# Reading a Helical Binder Against an Adenylyltransferase

## How the starting design sits

The target is a probable nicotinate-nucleotide adenylyltransferase from a Gammaproteobacteria bacterium, an enzyme family that works in NAD biosynthesis.

Target sequence: MKNNTDTRIGIFGGAFDPIHLGHTIPLSEIKKTHDLSKIYFIPTNISNSKKKFFATPKQRIKMLEVCLDNKSYIIDDREIARGGISYTFETLSEISSENPNSKLYLILGLDKLNSITEWKDFEKIFEICNIIVSLRYSIDKPNKEPLIHKLLQSLILSDPAIFHRHPYGRIYIEQTSVINVSSTEIRRKLRNYASISDLVDPRLEKWLLENKVY

The binder is a minibinder of 65 residues.

Starting design: MESFKERVKRIIEMVAPYADDSEEFNRLLVKAVALYFIYGSDPEELEREADELARLVEELRRRRR

Every structure and outcome here is a model's computed opinion of the interface, not a laboratory measurement, and whether any of these designs really binds is unknown.

The binder meets the target with helix 1, helix 2 and the loop between them. On helix 1, binder Lys9 and Ile12 lie against target Leu151, with Lys9 also close to target Lys150, a like charge. In the loop, binder Asp20 and Asp21 form salt bridges with target Arg170 and Arg165. Helix 2 supplies most of the rest. Its Asn26 hydrogen-bonds to target His166 and Arg170 and to the backbone of Tyr168, while Leu29, Val30, Val33, Ala34, Tyr36, Phe37 and Ile38 run along a largely hydrophobic surface. Phe37 has the widest reach, touching target Thr117, Phe122, His149 and Leu151.

Each round below mutates the best design so far, called the incumbent.

## The loop and the face of helix 2

What happens when the loop and helix 2 change together, as Asp21Pro + Lys31Arg?

The double mutant is predicted to bind much more weakly, so the starting design stays the incumbent. Asp21 forms a salt bridge with target Arg165, while Lys31 only grazes target Glu127. The model gives no trustworthy placement for the variant, so its new contacts cannot be read. Proline has no charge to offer Arg165, which may explain part of the loss, but the two mutations are not separated.

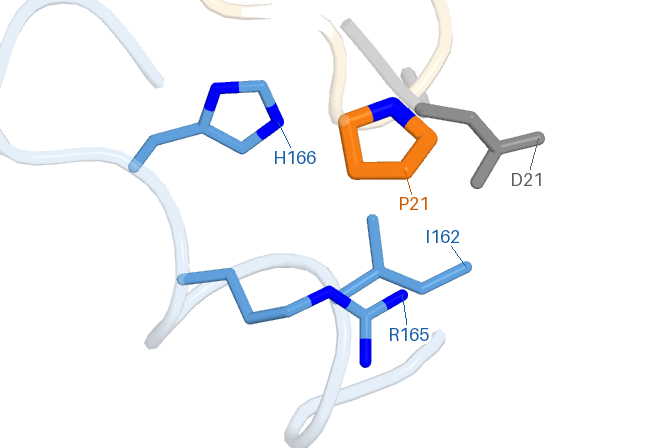
Close-up of Asp21Pro with target residues Ile162, Arg165 and His166; the old side chain is gray, the new one orange and the target's residues blue. Throughout, dashed lines are the polar contacts of just the one model drawn; only those that persist from model to model count as bonds in the text.

How does helix 2 respond to Leu29Tyr + Val30Ile, two neighbors changed at once?

This pair is inferior by the score, and neither mutation is kept. In the incumbent, Leu29 lies against target Leu155, and Val30 against Phe126, Tyr168 and Gly169. Both replacements are larger than the originals, so crowding is a possible reason. With the variant's position uncertain, the model shows neither where the strain falls nor which mutation matters more.

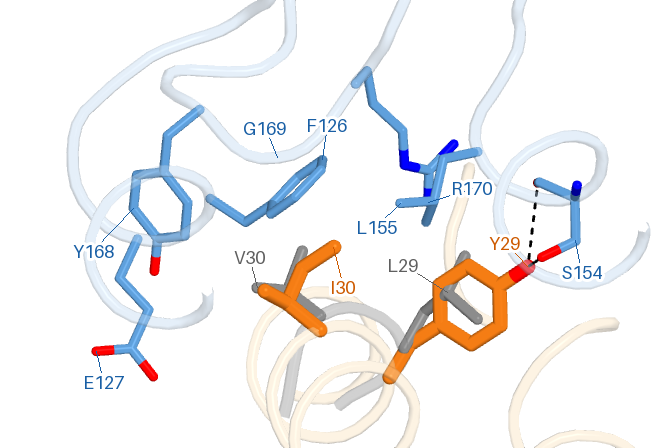
Close-up of Val30Ile and Leu29Tyr with target residues Phe126, Glu127, Ser154, Leu155, Tyr168, Gly169 and Arg170.

Further along helix 2, what does Tyr36Pro + Phe37Tyr do?

The calculation sees essentially no difference, and the incumbent stands. Pro36 still touches target Leu151, as Tyr36 does. Tyr37 keeps Thr117, Phe122 and Leu151 but gives up His149. Elsewhere, binder Val33 gains Leu151, while Asp20 loses Leu157, Asn26 loses its packing on Arg170 and Ile38 loses Glu123. Tyrosine retains an aromatic ring at position 37, which probably helps preserve most of that residue's contacts.

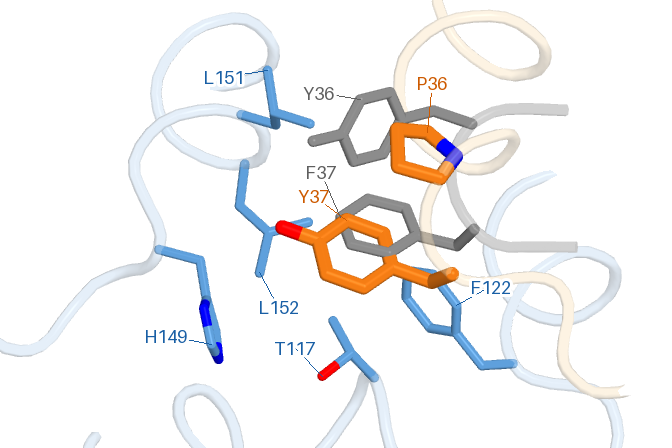
Close-up of Phe37Tyr and Tyr36Pro with target residues Thr117, Phe122, His149, Leu151 and Leu152.

## The lysine edge and the Glu123 side

What follows from Lys9Glu on helix 1 + Glu23Pro at the start of helix 2?

This variant comes out ahead in the prediction and becomes the new incumbent, carrying both mutations forward. Lys9 sits near target Lys150, where two positive charges repel; Glu9 removes that clash and still rests on Leu151. Glu23 makes only passing contact with target Arg165 and Pro167, and Pro23 makes none that lasts. Relief of the charge repulsion is a plausible contributor, though the gain belongs to the pair.

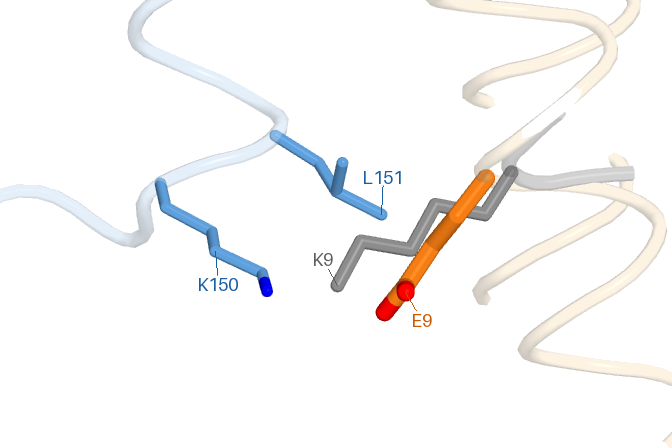
Close-up of Lys9Glu with target residues Lys150 and Leu151.

What if the small Ala34 on helix 2 becomes histidine, Ala34His?

The mutation is strongly disfavored by the calculation, and alanine remains. Ala34 fits against target Glu123. No reliable arrangement emerges for the histidine variant, so the fate of that contact is unknown. Because this is the only change, the loss can be assigned to it; the likeliest reason is that histidine's ring is too bulky for the space alanine occupies.

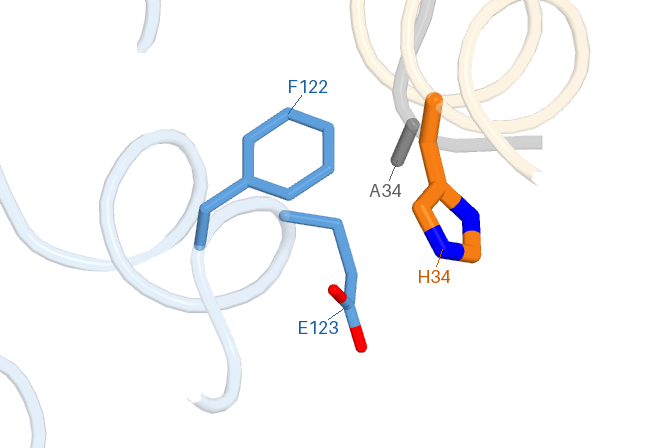
Close-up of Ala34His with target residues Phe122 and Glu123.

## The hydrophobic patch and its polar border

How does the patch take Leu29Ile + Phe37Glu?

The pair is predicted to weaken binding by a large margin, and neither mutation is adopted. Leu29 covers target Leu155, and Phe37 covers Thr117, Phe122, His149 and Leu151. The model cannot settle the variant on the surface. Glutamate brings a negative charge to a mostly hydrophobic patch, a probable cause, although the change at Leu29 is untested on its own here.

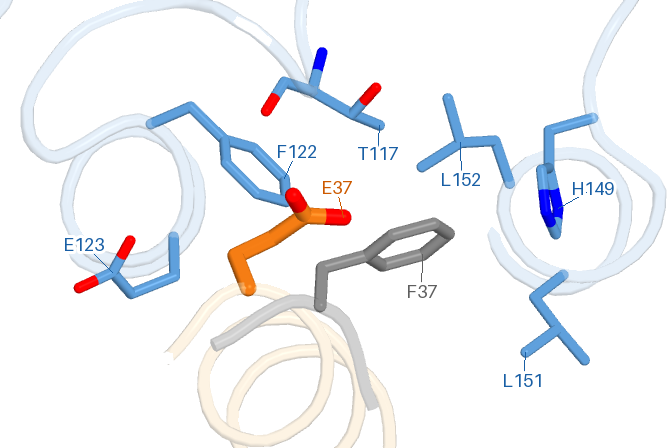
Close-up of Phe37Glu, the variant laid onto the earlier design's pose, with target residues Thr117, Phe122, Glu123, His149, Leu151 and Leu152.

Is the full side chain of Val30 needed, or will Val30Ala do?

By the score, alanine is far inferior, and valine stays. In the incumbent, Val30 touches target Phe126, Glu127, Tyr168 and Gly169. The alanine variant has no dependable pose to compare. As a single mutation it isolates the effect: alanine is smaller and probably leaves too little hydrophobic surface to cover this spot.

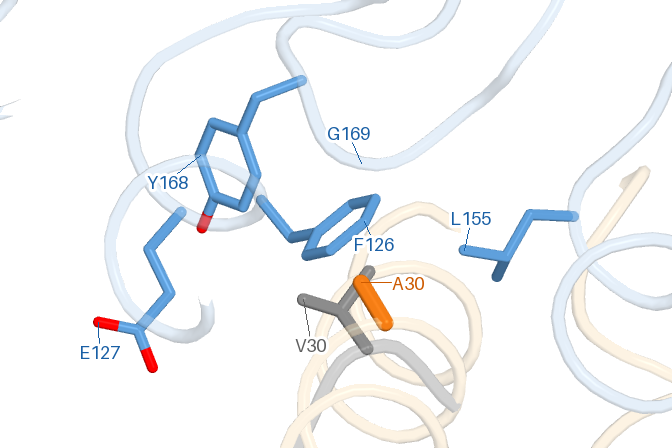
Close-up of Val30Ala with target residues Phe126, Glu127, Leu155, Tyr168 and Gly169.

Does Asn26Gln, which keeps the amide but lengthens the side chain, serve equally well?

It falls behind in the prediction, so asparagine is retained. Asn26 hydrogen-bonds to target His166 and Arg170 and, through its side chain, to the backbone of Tyr168. The glutamine version is not placed with confidence. Since the chemical group is the same, the extra length is the likely problem at a position with several polar partners to satisfy at once.

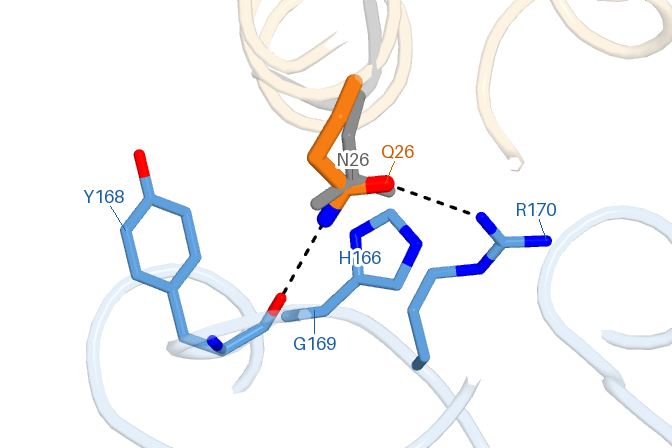
Close-up of Asn26Gln with target residues His166, Tyr168, Gly169 and Arg170.

Can another hydrophobic residue replace the aromatic one, as Phe37Leu?

Leucine is predicted to bind more weakly, and Phe37 stays. The phenylalanine touches target Thr117, Phe122, His149 and Leu151; where leucine would sit is unclear from the model. Only one residue changes, so the cost is leucine's own. Leucine is hydrophobic but lacks the flat ring, which suggests that greasiness alone does not suffice here.

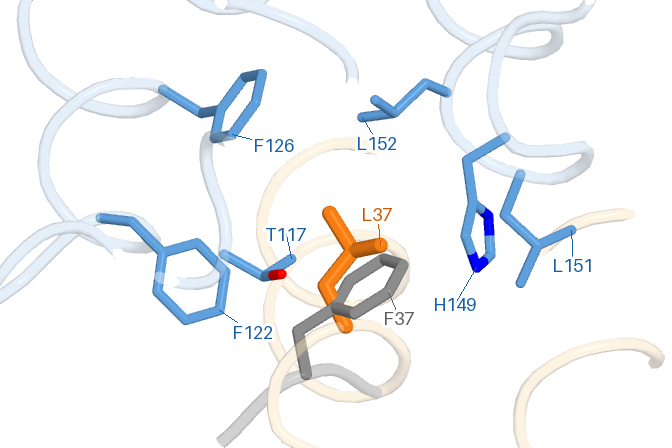
Close-up of Phe37Leu with target residues Thr117, Phe122, Phe126, His149, Leu151 and Leu152.

What becomes of helix 2 with Arg27Tyr + Tyr36Leu?

The calculation disfavors this pair heavily, and both original residues remain. Arg27 just brushes target Tyr168, whereas Tyr36 rests on His149 and Leu151. The model offers no firm pose for the variant. Losing the ring at position 36 may contribute, but Arg27Tyr arrives with it, and the contacts cannot divide the blame.

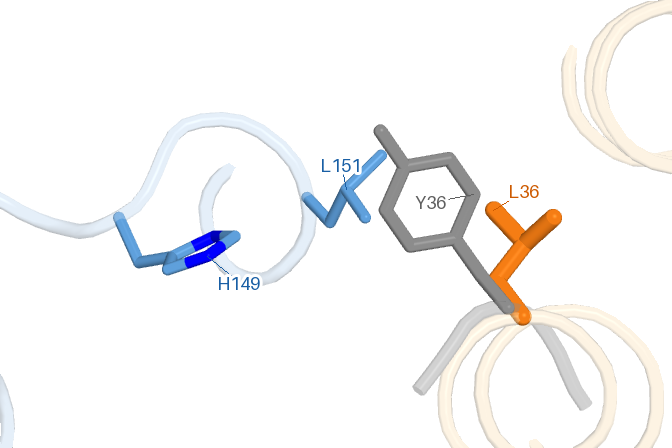
Close-up of Tyr36Leu with target residues His149 and Leu151.

## The Phe122, Glu123 and Phe126 face

What does a modest enlargement at position 34, Ala34Thr, bring?

Threonine is superior by the score, and the mutation joins the incumbent. Where Ala34 touches only target Glu123, Thr34 reaches Phe122, Glu123 and Phe126. Binder Lys31 also gains a salt bridge with target Glu127, and Phe37 gains Leu152, while Ile38 loses Glu123. Threonine is larger than alanine yet far smaller than histidine, so it probably fills the space without overfilling it.

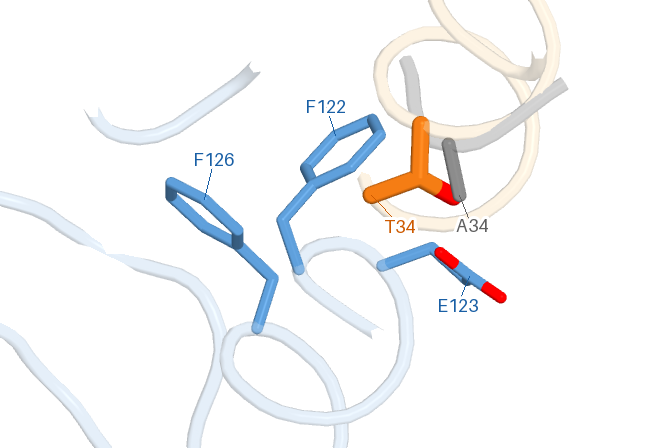
Close-up of Ala34Thr with target residues Phe122, Glu123 and Phe126.

How do two hydrophobic swaps on different helices, Ile12Val + Ile38Leu, fare together?

The pair is favored by the calculation, and both mutations carry forward in a new incumbent. Val12 keeps the contact with target Leu151 despite being smaller. Ile38 barely meets Phe122, but Leu38 settles on Phe122 and Glu123. Binder Val33 gains Leu151, and Lys31 loses its salt bridge with Glu127. The added hydrophobic contact at position 38 is a reasonable explanation, though the mutations are never tested apart.

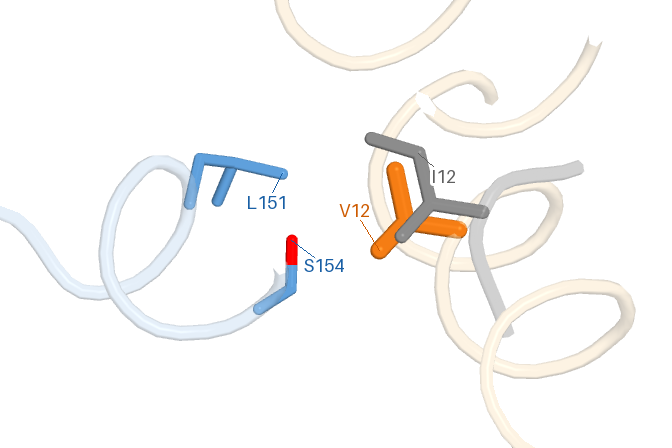
Close-up of Ile12Val with target residues Leu151 and Ser154.

## The loop and the length of helix 2

Does the loop need its acid, or will Asp20Tyr do?

The prediction scarcely moves, and aspartate is kept. Tyr20 loses the salt bridge with target Arg170 but holds Leu157, adds Ile162 and retains the hydrogen bond from its backbone to His166. The backbone of binder Ala19 now hydrogen-bonds to Arg170, while Asp21 loses its salt bridge with Arg165 and Asn26 its hydrogen bond to His166. New packing may offset the lost charge pairing.

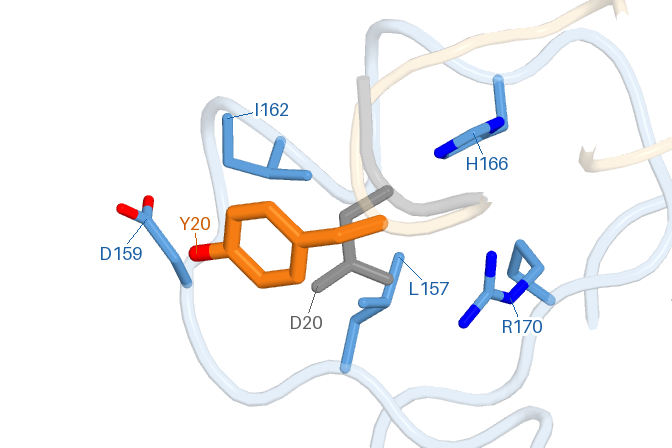
Close-up of Asp20Tyr with target residues Leu157, Asp159, Ile162, His166 and Arg170.

What if the loop receives a still larger ring while helix 2 changes too, as Asp20Trp + Val30Ile?

This combination is predicted to bind more weakly, and the incumbent holds. Trp20 touches target Ile162 and keeps its backbone hydrogen bond to His166, but loses Leu157 and the salt bridge with Arg170. Ile30 keeps Phe126 and Gly169 and adds Tyr168. Asp21 drops its salt bridge with Arg165, and Asn26 its bond to the backbone of Tyr168. The lost polar contacts may matter, but neither mutation is isolated.

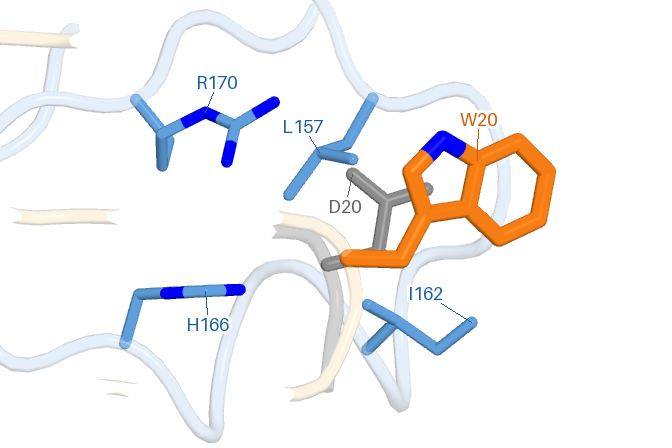
Close-up of Asp20Trp with target residues Leu157, Ile162, His166 and Arg170.

Does an extra negative charge in the loop, Ser22Asp, change anything?

Hardly: the two designs are level in the prediction, and serine stays. Neither Ser22 nor Asp22 holds a steady contact with the target. The one listed difference lies elsewhere, where binder Glu9 no longer touches Leu151. A side chain without a partner probably has little to contribute, charged or not.

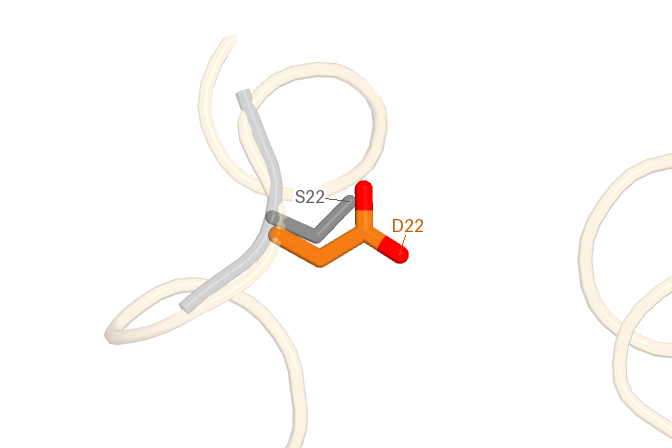
Close-up of Ser22Asp, with no target residue close enough to be drawn.

What do Ala19Val at the end of helix 1 + Tyr36Phe on helix 2 do together?

They come out behind in the prediction, and neither is kept. At the mutated positions little seems to change: Val19 still only skims target His166 and Arg170, and Phe36 still covers His149 and Leu151. The visible damage is next door, where Asp20 loses Leu157, its backbone hydrogen bond to His166 and its salt bridge with Arg170. The larger Val19 might disturb its neighbor, but the contacts do not prove it.

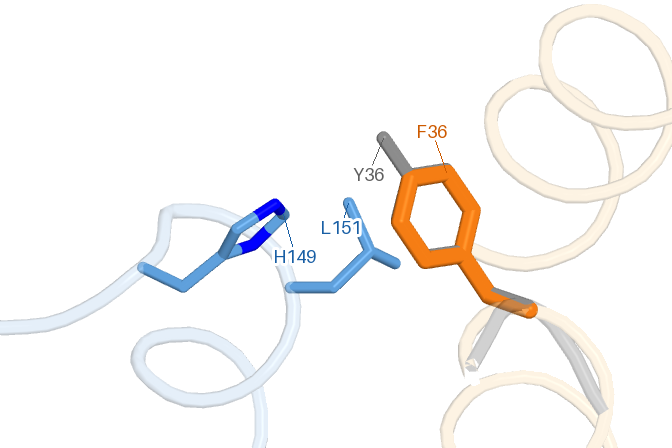
Close-up of Tyr36Phe with target residues His149 and Leu151.

How does helix 2 cope with Asn26His + Phe37Val?

Predicted binding weakens greatly, and both mutations are dropped. His26 keeps hydrogen bonds to target His166 and to the backbone of Tyr168, and packs more widely, but loses the one to Arg170. Val37 retains only Phe122, where Phe37 also holds Thr117, His149, Leu151 and Leu152. Asp20 trades Leu157 for Ile162, Glu9 loses Leu151 and Thr34 loses Phe122. The small, ringless valine is a likely contributor, but the result belongs to the pair.

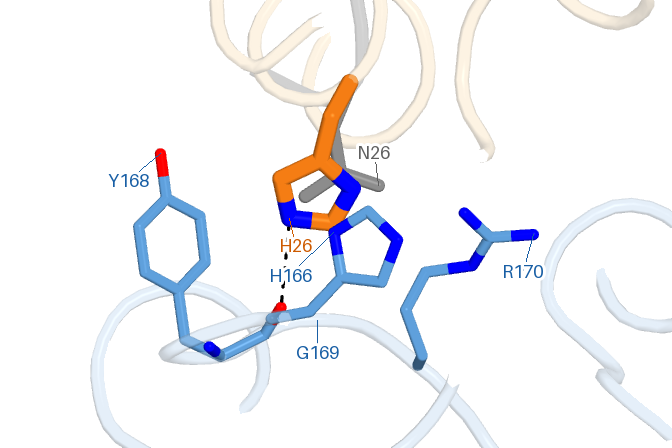
Close-up of Asn26His with target residues His166, Tyr168, Gly169 and Arg170.

Can the loop trade a charge for an amide in one place and gain a charge in another, as Asp20Asn + Ser22Asp?

The score finds the variant about equal, so the incumbent remains. Asn20 preserves the contact with target Leu157 and the backbone hydrogen bond to His166, and replaces the salt bridge with Arg170 by a hydrogen bond. Asp22 again finds no steady partner. Asparagine is neutral but still polar, which probably lets it stay engaged with Arg170.

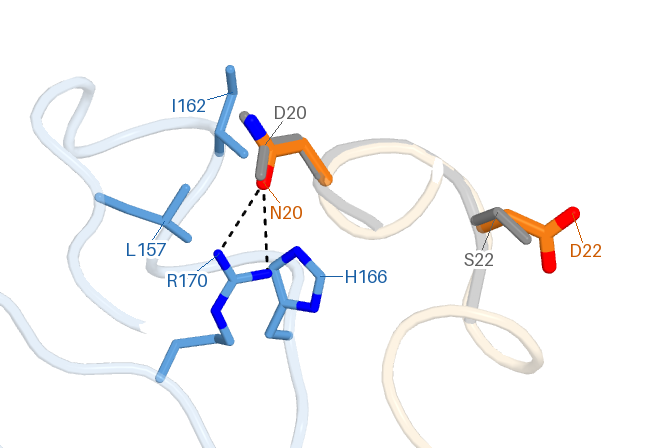
Close-up of Asp20Asn and Ser22Asp with target residues Leu157, Ile162, His166 and Arg170.

## The design that stands at the end

The best design overall is the incumbent carrying Lys9Glu, Ile12Val, Glu23Pro, Ala34Thr and Ile38Leu. It is predicted to bind far more tightly than the starting design, and the model is confident of its interface.

Final design: MESFKERVERIVEMVAPYADDSPEFNRLLVKAVTLYFLYGSDPEELEREADELARLVEELRRRRR

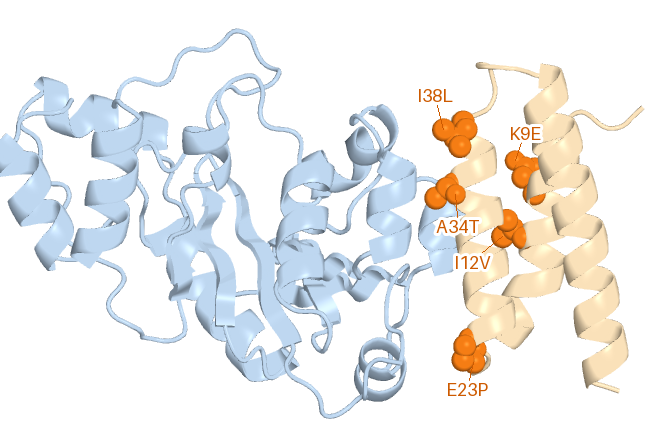
The whole final complex, with the target pale blue, the binder pale orange and the side chains that differ from the start shown as orange spheres.

## What this target wants from a binder

The predictions favor a helix 2 that lays a hydrophobic strip over the target, bordered by precise polar contacts. Position 37 carries the broadest contact and favors an aromatic residue: leucine alone costs predicted binding, tyrosine is tolerated alongside Tyr36Pro, and the pairs containing glutamate or valine do much worse. Position 30 needs more hydrophobic bulk than alanine provides; isoleucine appears only in weaker pairs, so its own effect stays open. Position 34 favors a side chain of threonine's size, against Phe122, Glu123 and Phe126, and histidine there is best avoided.

At position 26, asparagine suits target His166, Arg170 and the Tyr168 backbone better than the longer glutamine. Position 20 is more forgiving, since tyrosine scores level with aspartate, as does asparagine when paired with Ser22Asp. Asp21 faces Arg165 and is sensibly kept acidic, though its only test includes a second mutation.

Near target Lys150, an acidic residue at position 9 looks preferable to a basic one, and leucine at position 38 looks useful beside Phe122; both hints come from paired mutations. Leu29 and Tyr36 also line the interface, but no round isolates either one, so the case for keeping them is suggestive rather than settled.